# Designing a minibinder against TssJ

The target is TssJ from Elioraea, a lipoprotein of the bacterial type VI secretion system. The site spans several strands, with loops and a helical patch beside them.

Target sequence: MTARREAAPGRRLVLASLGAALVAAAGQPPPPVVDLTVQIGPNVNPGVDGRPLPVAVKLYLLTAAGRFQAADVFALIEREAATLGAELIASEQIVFEPGQTRQITREADGRTRFLGAAVLFRDIDRAQWKSIAPVASTGVTRLRLTADRLESALNPA

Starting binder, 65 residues: MRFRRFSDAEVDALFAAAKNEDDLYEILLELLAEAQYRGDDDDSDDIARFFSRYRDFRRRIRRRR

Here is the predicted structure of the unmutated complex.
Amino acid sequence: MTARREAAPGRRLVLASLGAALVAAAGQPPPPVVDLTVQIGPNVNPGVDGRPLPVAVKLYLLTAAGRFQAADVFALIEREAATLGAELIASEQIVFEPGQTRQITREADGRTRFLGAAVLFRDIDRAQWKSIAPVASTGVTRLRLTADRLESALNPA
Amino acid sequence: MRFRRFSDAEVDALFAAAKNEDDLYEILLELLAEAQYRGDDDDSDDIARFFSRYRDFRRRIRRRR
């Protein structure tokens, strides 16, 4: 009986340390990033008297587009979880002033495939309030959300 | 700002002070901005609550015509 056989825990330690480190590193790609420029026009969201008003924007990180594309504004805002179900990863709401431009950068969950936007215009029934764009599964997706008058759009930057 | 979460009564009082539909909408935006400023992870629930009450008061204003 030799001390070398009872000291063989060094072999188990080396295997565990090396194997765990290699597997973890290989299995974790960097998260996708969404780099969004929100550009709000000076004439956005006119009130009854025609003056521009601030506007709320709701942003959605989604695994799929179908439920978002089918939903009306009340379903999206008032019943978000029920409406979007498992397609919803996260949502965020921000109020913007007329003429404001803001950069928003977010690391996104790896399941993210789309960014949805709902611009909550006062005169929603006459507005183009909903847009959606694909998000790459790796790397940076650069997007621009524009809103002026009663129109909004989400395009590649 | 260190505002507490608005109760339903506080929200209704704010909307009840609106003079017209534009004023009502601007009150909604102030409530939405306050929720965002607090950084509450339950922002979606607050947004849903505020929007629902806004719609109810908008109907009340329209019925007064």

All structures and outcomes here are computed rather than measured, so each statement about binding is a prediction from a modelled interface.

At the start, binder helix 2 runs from the target loops around V48 and R122 to the strand bearing Q93 and V95. Binder helix 3 meets the target's helical patch at F74, I77 and E78. Each round makes one or more swaps in the template, the best binder so far, and is judged against it.

## The target's loops and their surroundings

Round 1. What happens with Y25→S, A33→H, F51→L and S52→Y together?

Result: Predicted affinity falls sharply, and the binder cannot be placed reliably. In the template, Y25 hydrogen-bonds to target N45 and the L120 backbone, while binder F51 rests on the helical patch. Both rings go, and bulkier side chains arrive beside target V95 and E78. Lost packing or crowding could be responsible, but no single swap can be blamed.

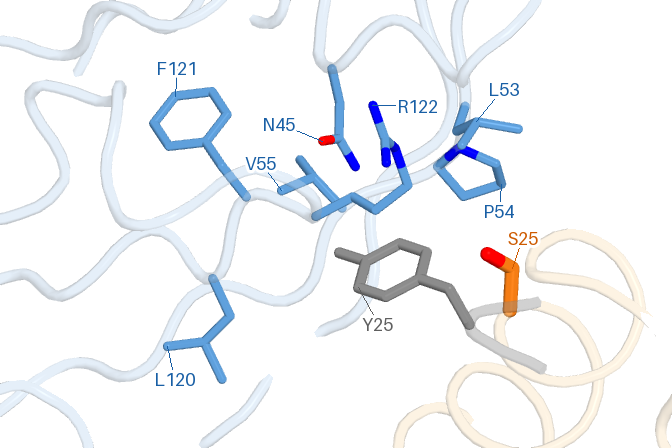
Y25→S, overlaid on the template's pose near target N45, L120 and R122, with the old side chain gray, the new one orange and target residues blue. In every panel, a dashed line is a polar contact in that particular model; the text follows the consensus of the predictions, so the two can differ.

Round 2. How does the binder fare with D22→A, L29→A, L32→F and F51→L?

Result: This set is expected to hurt badly, and no dependable pose emerges. Alanine cannot keep binder D22's salt bridge to target R122, and it offers less surface than binder L29 to target P54 and A56. The packing side chains at binder positions 32 and 51 change too, so the causes remain entangled.

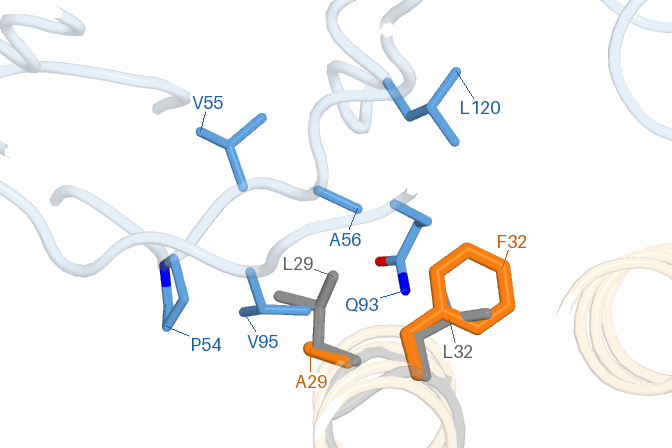
L32→F and L29→A, overlaid on the template's pose near target P54, A56 and Q93.

Round 3. What does Y25→H do alone?

Result: Predicted affinity falls. Histidine keeps the hydrogen bonds to target N45 and the L120 backbone and still touches R122, but loses F121. Binder R58 and R62 gain salt bridges to target D125, while hydrogen bonds from binder L32 and S44 to target Q93 and E80 disappear. Tyrosine's larger ring probably supplies packing that polar contacts cannot replace.

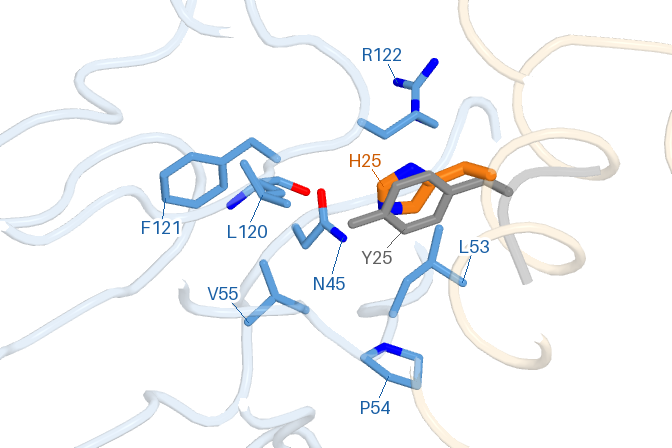
Y25→H beside target N45, L120, F121 and R122.

Round 4. What follows from D22→Y, L32→V, A48→E and R58→E?

Result: Predicted affinity drops steeply, with no trustworthy placement of the binder. Tyrosine removes the charge that pairs binder D22 with target R122, and glutamate at binder position 48 would put an acid against target E78. Either could be costly, though neither is tested alone.

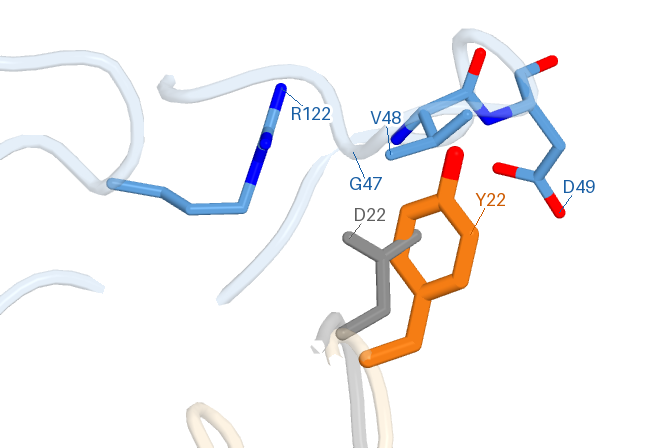
D22→Y, overlaid on the template's pose near target G47, V48, D49 and R122.

## The strand and the charged rim

Round 5. What comes of Q36→E?

Result: Predicted affinity rises, and E36 enters the template. Like glutamine, glutamate lies against target I94 and hydrogen-bonds to the V95 backbone in the model. It also forms a salt bridge with target R102. The likely benefit is a complementary charge added with almost no change in shape.

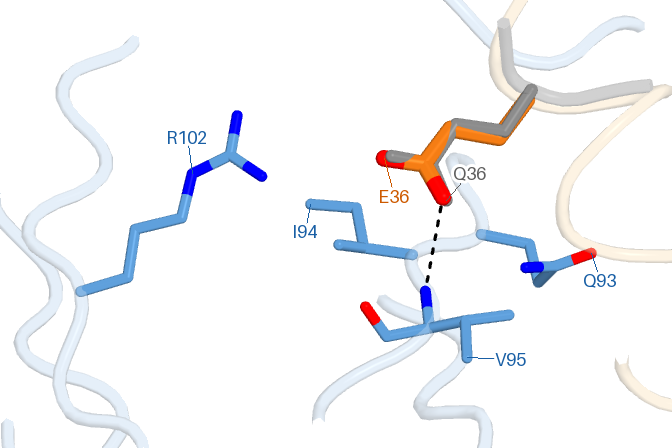
Q36→E beside target I94, V95 and R102.

Round 6. How does E21→A affect the design?

Result: The swap is expected to hurt greatly. Binder E21 only grazes target R122, and alanine has no lasting contact. Binder D22 trades packing against target G47 for R122, and binder S44 loses its hydrogen bond to target E80. A negative charge near R122 may matter, but these contacts do not explain so large a fall.

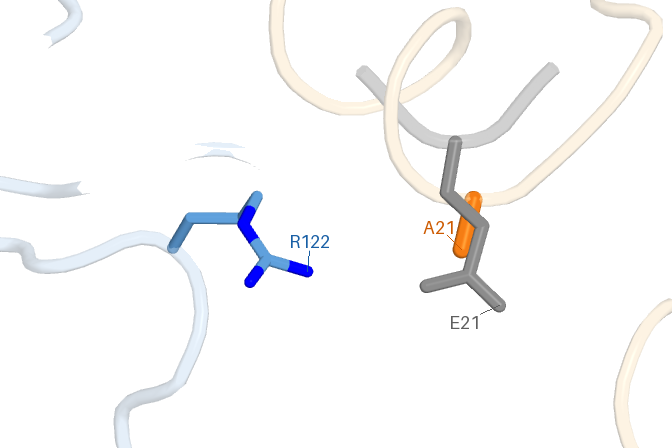
E21→A beside target R122.

Round 7. What do D22→N, E36→R, S44→T and Y54→W do together?

Result: Predicted affinity falls a long way, and the binding pose is uncertain. The binder loses the acids that pair with target R122 and R102, and its new arginine could repel R102. That is a plausible cause, although the added bulk at binder positions 44 and 54 may contribute.

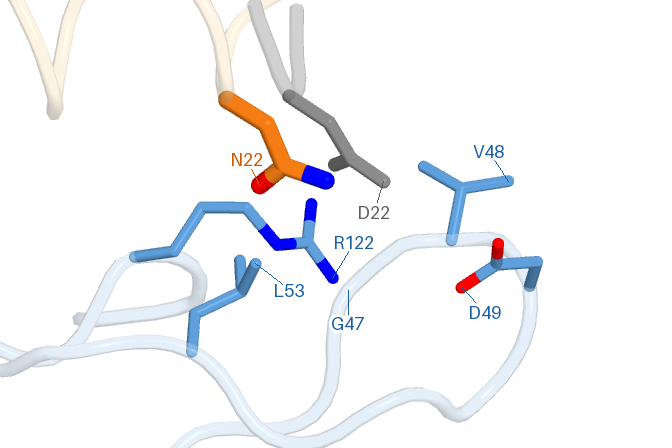
D22→N, overlaid on the template's pose near target V48, D49 and R122.

Round 8. What is the effect of E36→K?

Result: There is a large fall in predicted affinity. Lysine merely brushes target Q93 and I94, giving up the hydrogen bond to the V95 backbone and the salt bridge to R102. Together with round 5, this suggests that the spot prefers a negative side chain to a neutral one, and either to a positive one.

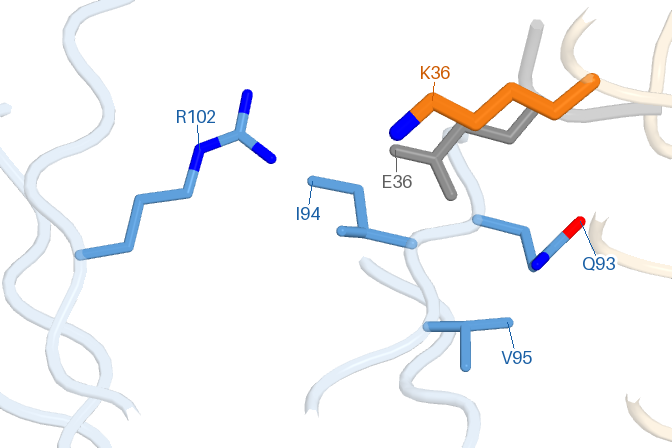
E36→K beside target Q93, I94, V95 and R102.

Round 9. Where does D42→R leave the design?

Result: Predicted affinity is essentially unchanged, and the template keeps D42. Neither side chain makes a stable contact with the target from this binder loop, which probably explains why reversing the charge matters so little.

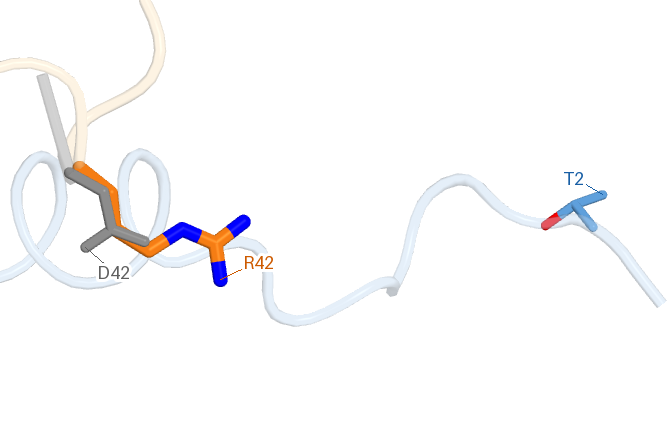
D42→R shown with target T2.

Round 10. What happens with D22→F, Y25→Q, G39→N and Y54→F?

Result: The combination is expected to hurt severely and yields no reliable pose. It removes both binder D22's charge and binder Y25's ring from around target R122. Binder G39 and Y54 only skim the target beforehand, so the first two swaps are likelier causes, though unproven.

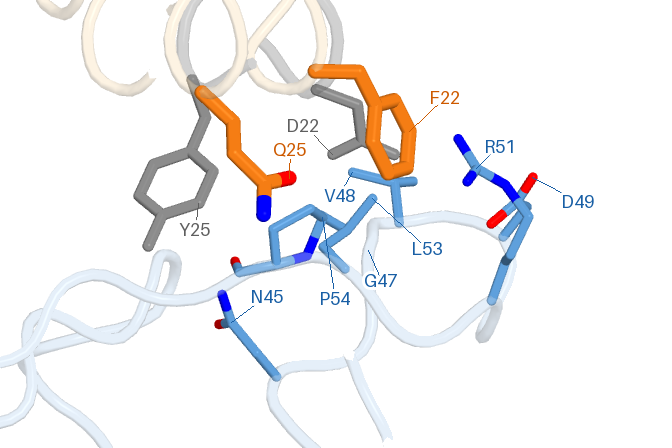
Y25→Q and D22→F, overlaid on the template's pose near target N45, V48 and L53.

## The face of the strands

Round 11. What does L32→F do alone?

Result: It is expected to help, and F32 joins E36 in the template. Leucine touches only target Q93, whereas phenylalanine also reaches A56 and L120, apparently covering a nonpolar surface more fully. Binder S44 gains hydrogen bonds to target K58 and S91, and binder R55 settles against target E78. The same swap appears in round 2, a reminder that a poor combination can contain a useful change.

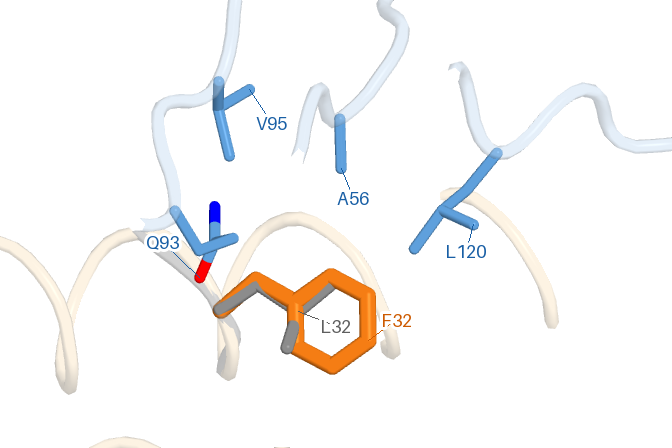
L32→F beside target A56, Q93, V95 and L120.

Round 12. How does the design respond to S44→A?

Result: Predicted affinity falls heavily. The serine hydrogen-bonds to target K58, E80 and S91, while alanine, lacking the hydroxyl, holds no steady contact. New interactions elsewhere, including a salt bridge from binder R58 to target D125, do not make up the difference. The small hydroxyl appears to anchor helix 3 in this polar cluster.

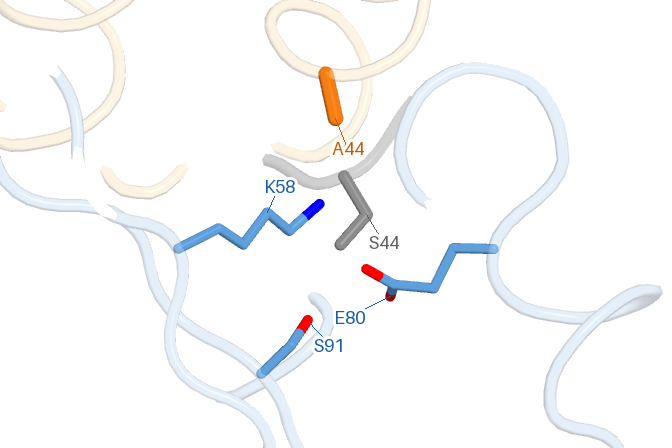
S44→A beside target K58, E80 and S91.

Round 13. What comes of E21→D, Y25→F, I47→R and F51→H?

Result: Predicted affinity plunges, leaving no convincing pose. In this template E21 forms a salt bridge with target R122, which the shorter aspartate may struggle to reach. Binder Y25 also loses its hydroxyl, and more polar side chains replace those packed against target Q93 and the helical patch. Their separate effects are unknown.

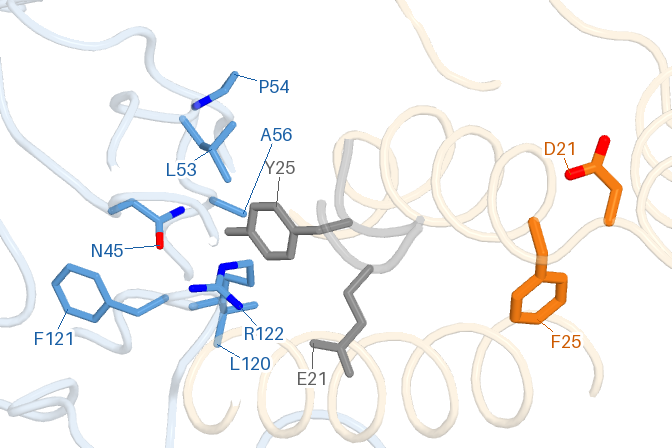
Y25→F and E21→D, overlaid on the template's pose near target N45, F121 and R122.

## The helical patch and the strand around V95

Round 14. How does the binder fare with D8→R, E26→D, R49→L and F51→Y?

Result: Predicted affinity rises, and all four swaps pass into the template. Binder Y51 keeps target I77 and E78 but leaves F74, and binder D26 lacks the old contact with target L53. Binder positions 8 and 49 have no steady target contact before or after.

The pose also shifts. Binder Y25 now lies against target L53 and hydrogen-bonds to the P54 backbone, and binder L29 reaches target V95. Binder D22 loses its hydrogen bond to target V48 but moves clear of the like charge on target D49. The gain may come from this reseating and cannot be assigned to one swap.

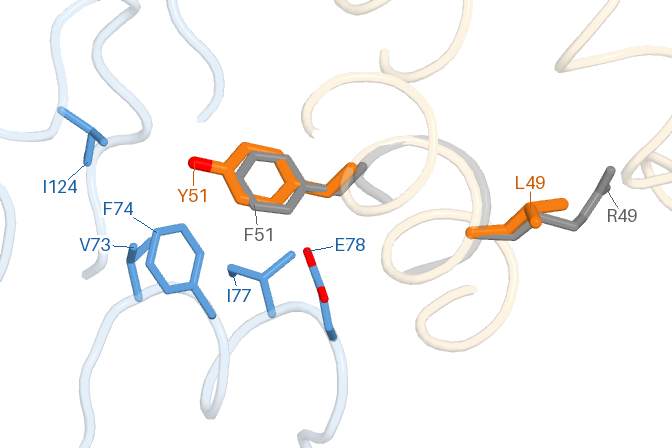
F51→Y and R49→L shown with target F74, I77 and E78.

Round 15. What does E36→K do in this template?

Result: The swap is expected to hurt. Lysine finds a salt bridge with target E92 but gives up I94 and the V95 backbone. The pose moves, and binder Y25 loses its contacts with target L53 and P54. The new charge pair may explain why the fall is milder than in round 8, yet glutamate is still favored, even without a salt bridge to target R102 in this template.

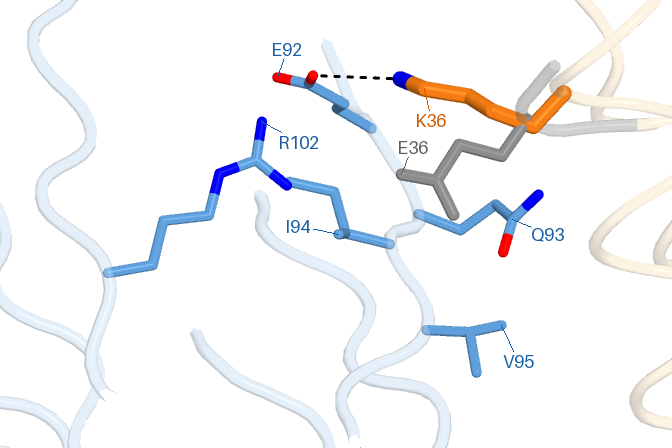
E36→K beside target E92, I94, V95 and R102.

Round 16. What is the effect of A33→G?

Result: Predicted affinity falls sharply, and the binder has no well-defined pose. Binder A33 makes only glancing contact with target V95, too little to explain the loss. Glycine favors helices much less than alanine, so it may loosen helix 2.

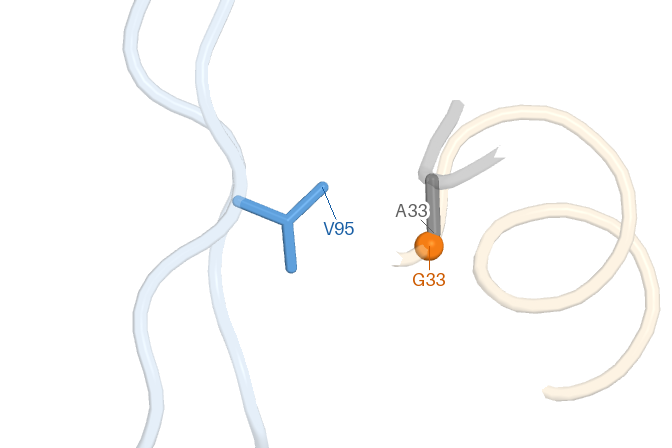
A33→G, overlaid on the template's pose near target V95.

## The whole interface

The best design is the template from round 14. It carries D8→R, E26→D, L32→F, Q36→E, R49→L and F51→Y. Its predicted affinity is far above that of the start, and its interface is modelled with confidence.

Final binder: MRFRRFSRAEVDALFAAAKNEDDLYDILLELFAEAEYRGDDDDSDDIALFYSRYRDFRRRIRRRR

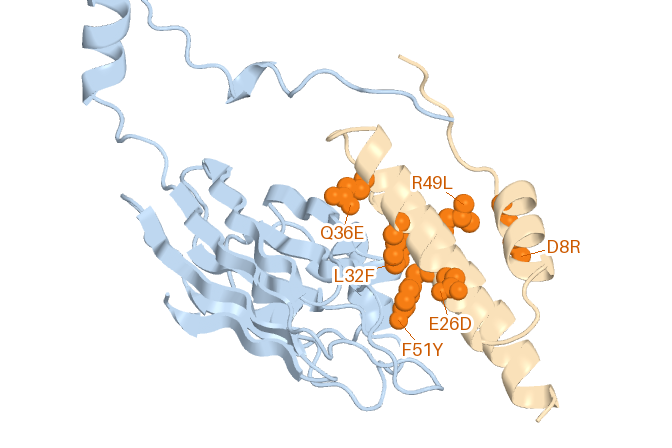
The final complex, with the target pale blue, the binder pale orange and side chains that differ from the start as orange spheres.

On binder helix 2, the predictions favor tyrosine at 25, combining ring packing with hydrogen bonds to the target's loops, and phenylalanine at 32, covering target A56, Q93 and L120. They favor glutamate at 36, beside target I94 and V95 and near R102. Binder L29 adds nonpolar packing against target P54, V55 and V95, and binder D22 touches target V48, though neither is tested alone.

On binder helix 3, they favor serine at 44 for hydrogen bonds to target K58, E80 and S91. The best design also sets an aromatic ring at 51 against target I77 and E78, keeps small side chains at 48 and 52, and pairs R55 with target E78, although no single swap establishes these preferences.

The predictions argue against lysine at binder position 36, histidine at 25, alanine at 21 or 44, and glycine at 33. They favor keeping the existing polar anchors and an intact helix while adding a matching charge or broader nonpolar packing.